The target is a DUF2187 domain-containing protein from an unclassified Enterococcus, and the sequence used may be just one domain of it. The site is a patch of strands bordered by loops and a bit of helix, addressed here by an 85-residue helical minibinder. All structures and outcomes below come from a structural model, so they are plausible predictions that nobody has verified by experiment.

Target: MANTYGFKAPQPSQSGGAFSIGQSIQFSFRGETHQGLIENMLENTAVIRIVESPSKAMINFKTVVRYTELDS

Starting binder: EEEEEEDEEKLQRIIEEQIGEMPPSDVAALARQYFPDAVDPAKVARLSPRKRRAFKKVVARALATEDEDEIPDDARALVKLLLSD

At the start, the binder's first helix lay along target Phe29, Ala57, Met58, Phe61 and Val64. Its second helix met the target stretch from Asn40 to Thr45, and its fourth touched target Lys62 and Thr63. Each variant was built on, and compared with, the best design so far, called the parent.

The first variant was L63E, at a fourth-helix leucine that packed against target Lys62 and Thr63. It was far less likely to bind, by the model, and was dropped. No reliable pose emerged. Although a neighbouring lysine might seem to invite an acid, the leucine probably supplied nonpolar packing that a carboxylate could not replace.

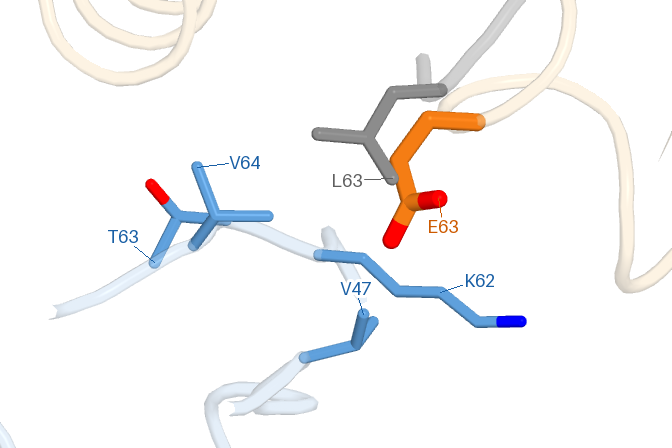
L63E, with the old side chain in gray, the new one in orange, and target Val47, Lys62, Thr63 and Val64 in blue. The close-ups each come from a single predicted structure, whose polar contacts are dashed; the discussion ignores those that don't recur across predictions.

K10E reversed the charge of a first-helix lysine with no lasting target contact. It scored level with the parent and was not kept. Glu10 did form a salt bridge with target Arg30, but exposed ion pairs often gain little over staying hydrated.

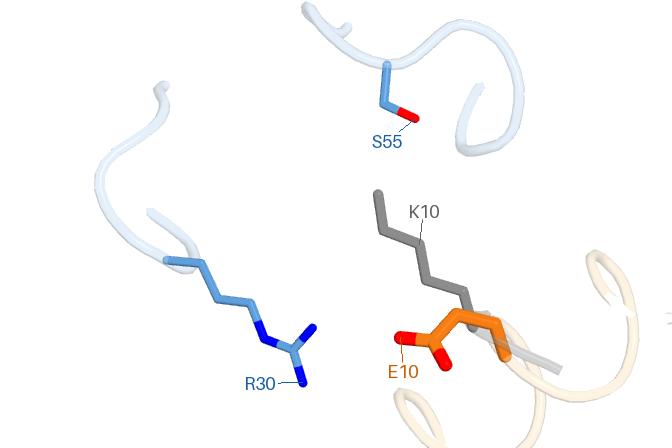
K10E beside target Arg30 and Ser55.

D7L/G20L/Q33I replaced an aspartate that grazed target Ala57, a glycine without steady contacts, and a glutamine hydrogen-bonded to target Asn40. Predicted binding was essentially unchanged, so the parent stayed. Leu7 packed on Ala57 and Ile33 on Asn40, while Leu20 found no partner. Binder Gln18 also lost its hydrogen bond to the target Val64 backbone, so gains and losses may have cancelled.

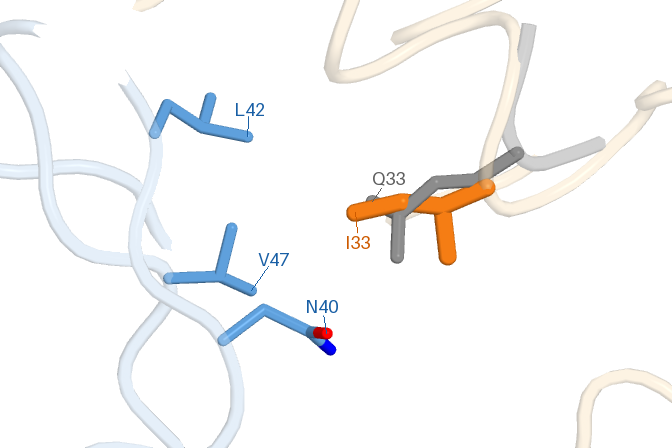
Q33I near target Asn40, Leu42 and Val47.

E2L/E8R changed two glutamates near the binder's N-terminus, neither in regular contact with the target. The modelled interface neither improved nor deteriorated, and the pair was set aside. Leu2 remained unengaged. Arg8 lay against target Phe61, a reasonable partner for arginine, but without visible benefit here.

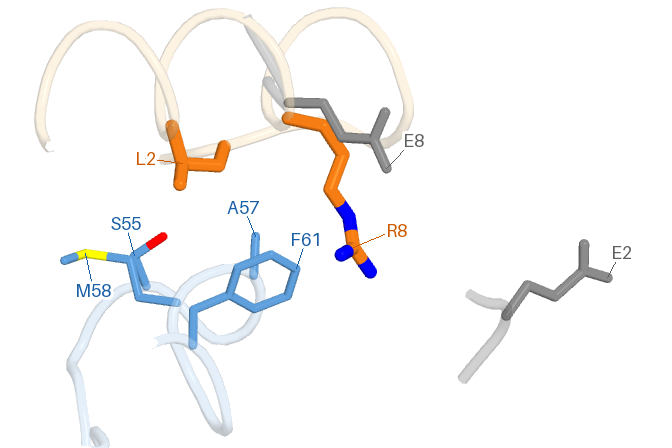
E2L/E8R with target Ser55, Ala57, Met58 and Phe61, the old binder overlaid on the new pose.

K10F/D26N combined the unengaged Lys10 with Asp26 in the second helix. That aspartate packed on target Leu42 and Asn44, and hydrogen-bonded to the backbone from Glu43 to Thr45 and to the Thr45 side chain. The variant scored far below the parent and was discarded. The model could not place it confidently. I suspect D26N, since an amide is a weaker acceptor for backbone NH groups than a carboxylate, though Phe10 cannot be cleared.

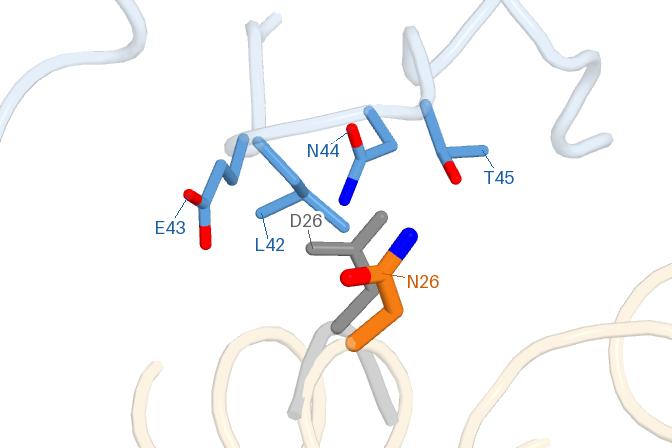
D26N, overlaid on the parent's pose, beside target Leu42 to Thr45.

E2L/I14R/Q33I altered the free Glu2, the first-helix Ile14 that packed on target Phe29 and Met58, and Gln33 with its bond to target Asn40. It was about as likely to bind as the parent, by the model, and was not adopted. Arg14 kept Phe29 and hydrogen-bonded to target Thr63 and the Val64 backbone, Ile33 rested on Asn40, and Leu2 stayed free. The first helix gained other contacts, perhaps offset by binder Asp26 losing its bond to the target Thr45 backbone.

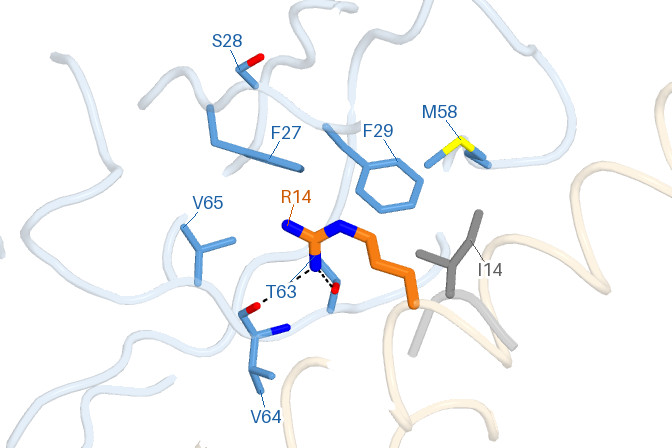
I14R among target Phe29, Met58, Thr63 and Val64.

D7L/E8R/I14R brought together three first-helix mutations. Asp7 had brushed target Ala57, Glu8 had no steady partner, and Ile14 sat on target Phe29 and Met58. This variant was predicted to bind better and became the parent. The pose shifted: Leu7 packed on Met58, Arg8 met target Phe61 and bonded to the Ala57 backbone, and Arg14 kept Phe29 while pairing with target Glu69. Binder Gln18 and Glu21 lost hydrogen bonds to the target. Each mutation had appeared in a neutral variant, so the gain may have needed the combination.

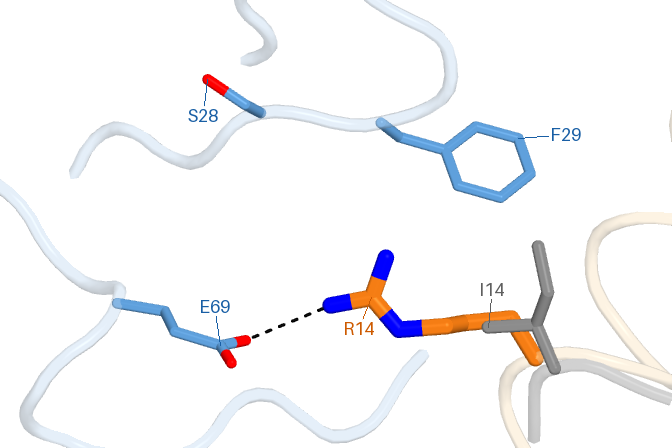
I14R with target Ser28, Phe29 and Glu69, the old binder overlaid on the new pose.

L7Y/Q33N exchanged the leucine on target Met58 and shortened the glutamine bonded to target Asn40. The result was a predicted tie, leaving the parent in place. Tyr7 spread over target Phe29, Arg30, His34, Ser55 and Met58 and hydrogen-bonded to target Glu32. However, Asn33 hardly reached Asn40, and binder Tyr34 lost its bond to target Lys62, possibly cancelling any benefit.

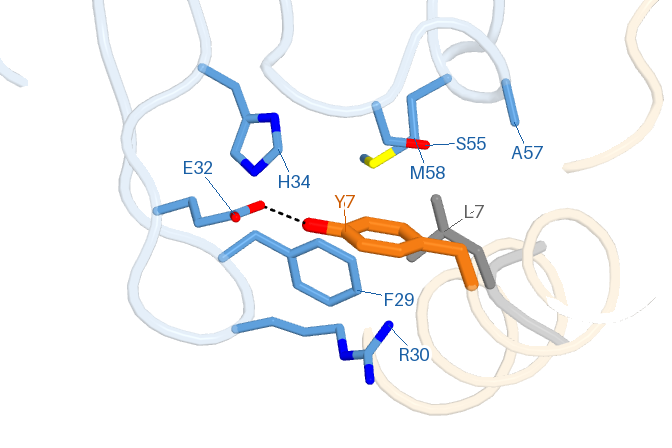
L7Y among target Phe29, Arg30, Glu32, His34, Ser55 and Met58.

Q18T shortened a first-helix glutamine that by now only packed on target Val64. The modelled interface improved, and Thr18 was carried forward. It touched the same valine, so the contacts alone do not explain the gain. A compact side chain with a methyl group may suit that nonpolar spot better than a flexible amide without a target hydrogen bond.

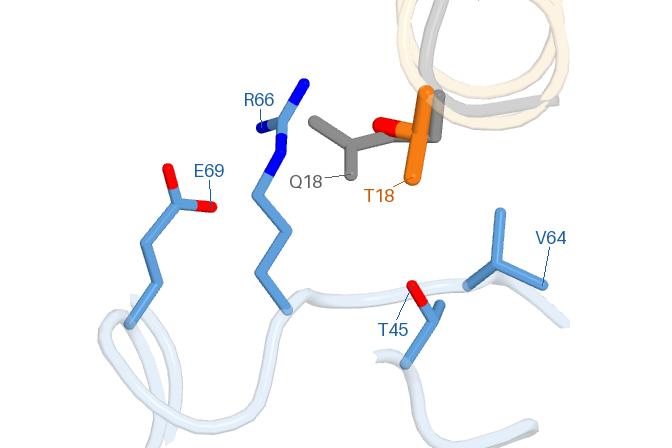
Q18T near target Thr45, Val64, Arg66 and Glu69.

In L7I/R8T, the outgoing leucine packed on target Met58, and the arginine on target Phe61 with a bond to the Ala57 backbone. Predicted binding got worse, and the parent was retained. Ile7 still reached Met58 and added target Ser55, but Thr8 only skimmed Ala57. Losing arginine's reach is one plausible cause; another is that both new residues are beta-branched and less comfortable in a helix.

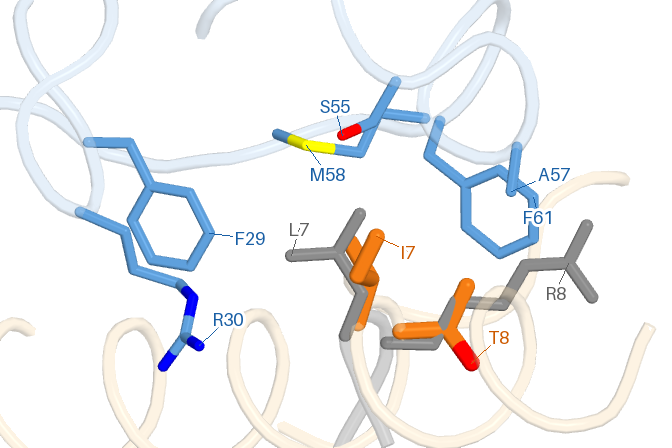
L7I/R8T facing target Ser55, Ala57, Met58 and Phe61.

E66F replaced a binder loop glutamate that lay against target Phe61 in the parent. It scored above the parent and took its place. Phe66 itself made only glancing contact with target Lys62. Instead, binder Glu4 and Leu11 gained packing on Phe61, and Leu11 on target Thr63, while binder Arg8 lost its backbone bond. The benefit therefore looks indirect, perhaps because removing the acid let the first helix settle against Phe61.

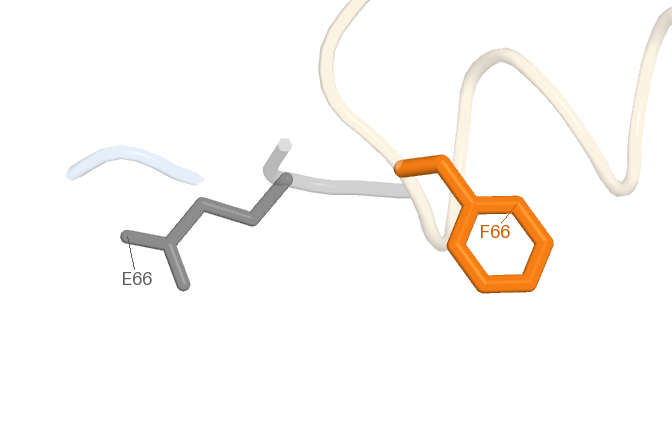
E66F, the old binder overlaid on the new pose, with no target residue close enough to draw.

Q33I then appeared alone, removing the glutamine that hydrogen-bonded to target Asn40. It was predicted to bind worse and was rejected. Ile33 packed on Asn40, but a hydrocarbon cannot hydrogen-bond to an amide, which probably explains the cost. The earlier neutral variants that gave up this bond had other mutations and parents, which may have masked it.

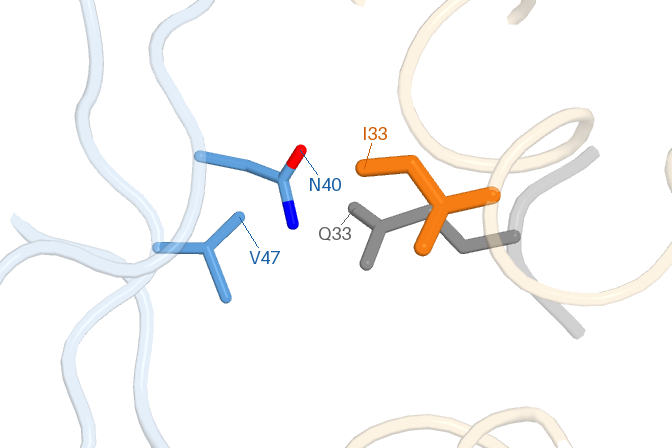
Q33I beside target Asn40 and Val47.

E16A/V79I changed residues in the binder's first and fifth helices, neither with a persistent target contact. The modelled interface deteriorated sharply, so neither was kept. The replacements did not engage the target either, and the contacts offer no explanation. An effect on the binder's own fold is possible.

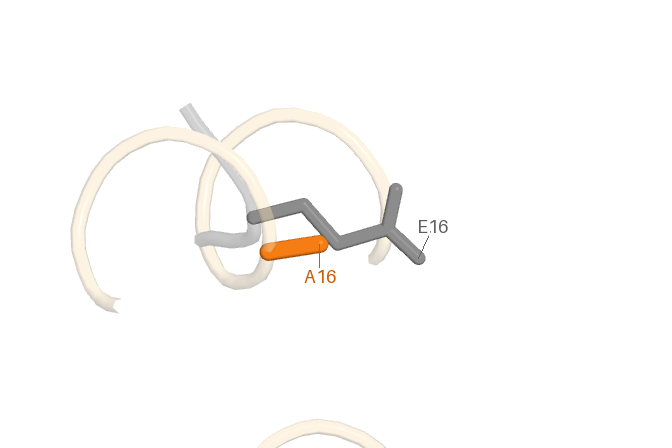
E16A, with no target residue near enough to draw.

E2M/K10M involved two neighbours of target Arg30: binder Glu2 now formed a salt bridge with it, and Lys10 packed against it despite their like charges. The model saw no real difference, and the parent stood. Met10 kept the packing, while Met2 scarcely touched Arg30. Removing an attraction and a repulsion together may have evened out.

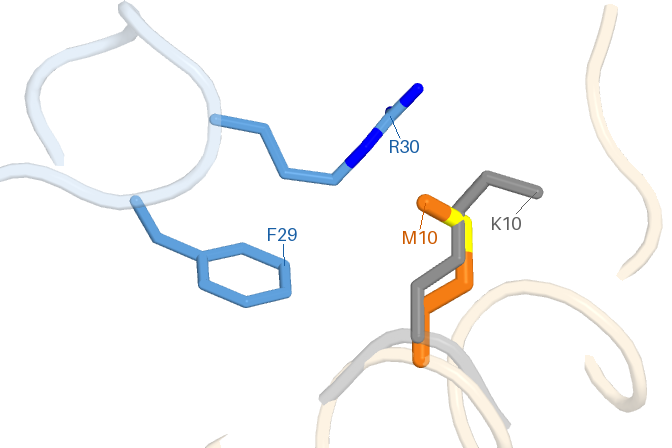
K10M next to target Phe29 and Arg30.

L7F/S25A/E68L replaced the leucine on target Met58, a second-helix serine grazing target Pro10, and a loop glutamate grazing target Lys62. It was predicted to bind much worse and went no further. The binder's Phe7 met target Arg30 and Ser55 rather than Met58, Ala25 packed on the target's own Phe7, and Leu68 stayed marginal. Binder Glu4, Leu11 and Tyr34 each lost contact with part of the target's Phe61 to Thr63 stretch. That suggests poorer seating, though no single mutation can be blamed.

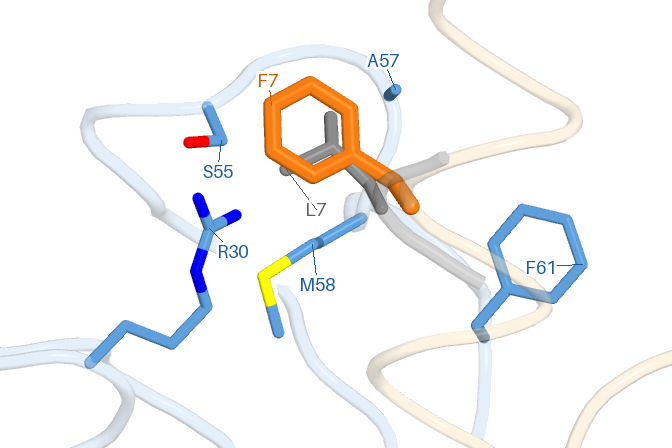
L7F near target Arg30, Ser55, Met58 and Phe61.

L7M changed only the leucine packed on target Met58. This variant scored below the parent, and Leu7 stayed. Met7 touched both Met58 and target Ser55, but binder Glu4 lost target Phe61 and Leu11 lost target Thr63. Position 7 thus seemed to influence how the rest of the helix sat, beyond its own contacts.

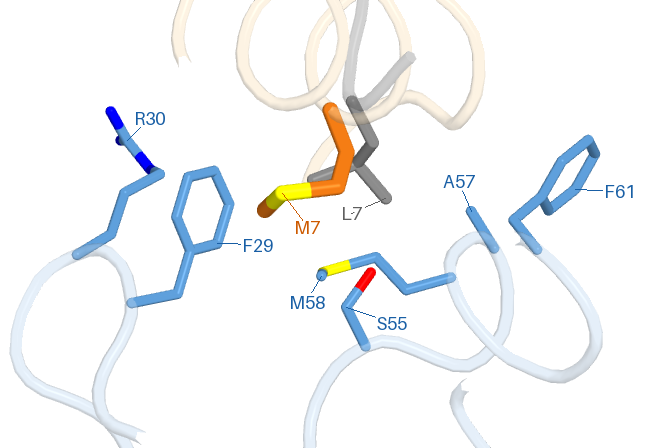
L7M with target Ser55, Met58 and Phe61.

L11E/R14V/L63Q altered binder Leu11, nestled among target Phe29, Met58, Phe61 and Thr63; Arg14, on Phe29; and Leu63, on target Lys62 and Thr63. By the model, binding became far less likely, and the variant was abandoned. There was no dependable pose to inspect. Putting a charge into the hydrophobic cluster was probably costly, and Gln63 echoed the earlier polar swap there, but the effects cannot be separated.

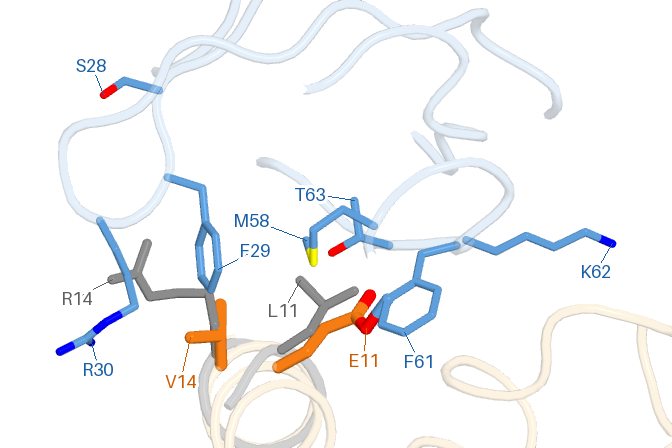
L11E/R14V facing target Phe29, Met58, Phe61 and Thr63.

E5A/D26E changed a first-helix glutamate with no steady contact and lengthened Asp26. In this parent, the aspartate packed on target Pro10, Leu42 and Glu43 and bonded only to the Glu43 backbone. The modelled interface improved, making this the new parent. Glu26 hydrogen-bonded to both backbone and side chains of target Asn44 and Thr45, binder Leu30 gained target Leu42, and Ala5 stayed unengaged. The longer acid probably reached the loop better in the shifted pose, despite the like charge of Glu43, although a contribution from E5A cannot be excluded.

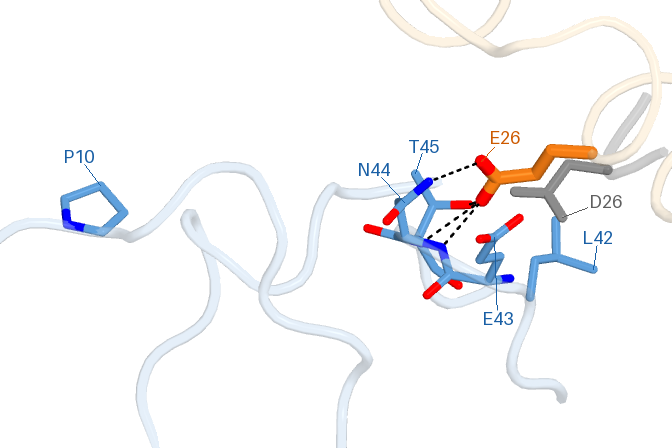
D26E with target Pro10 and Leu42 to Thr45.

E26Y replaced that glutamate, with its packing on target Leu42 to Asn44 and its bonds to Asn44 and Thr45. The variant fell far below the parent in predicted binding and was dropped. No credible pose was found. A bulky ring with one hydroxyl presumably could not reproduce the carboxylate's hydrogen bonds, consistent with the earlier variant containing D26N.

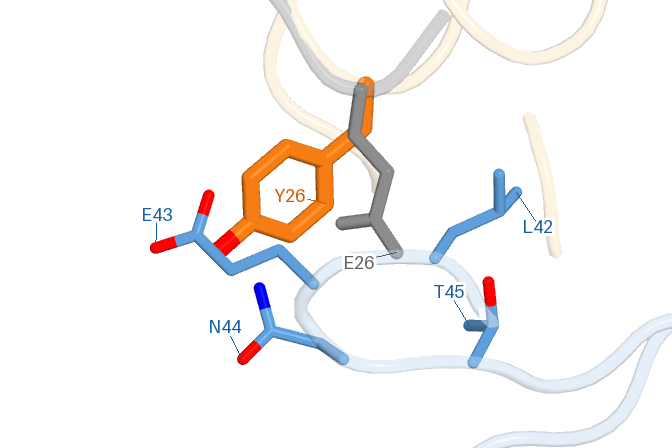
E26Y, overlaid on the parent's pose, beside target Leu42 to Thr45.

The best design overall was the E5A/D26E variant, carrying E5A/D7L/E8R/I14R/Q18T/D26E/E66F relative to the start. It was predicted to bind far better than the starting binder, with a confidently modelled interface.

Final binder: EEEEAELREKLQRRIEETIGEMPPSEVAALARQYFPDAVDPAKVARLSPRKRRAFKKVVARALATFDEDEIPDDARALVKLLLSD

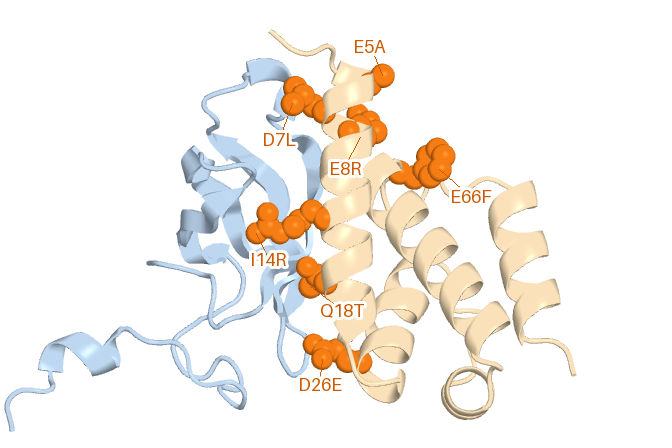
The final complex, with the target in pale blue, the binder in pale orange, and side chains that differ from the start as orange spheres.

For this target, the predictions favor nonpolar packing over its Phe29, Met58, Phe61 and Thr63 patch. Binder Leu11 sat at the centre, with leucine at 7 and arginines at 8 and 14 around it, although those three were adopted only as a set. A compact threonine at binder position 18 suited target Val64, and leucine at 63 suited target Lys62 to Val64. Phenylalanine at binder position 66 beat glutamate, apparently indirectly.

On the polar side, the predictions favor a carboxylate at binder position 26, probably glutamate, against target Asn44 and Thr45, plus glutamine at 33 for target Asn40. They argue against removing that acid, putting polar residues at 63 or probably 11, and swapping Leu7 for methionine. Changing charges around target Arg30 made little predicted difference, and even binder positions away from the interface were not always safe to mutate.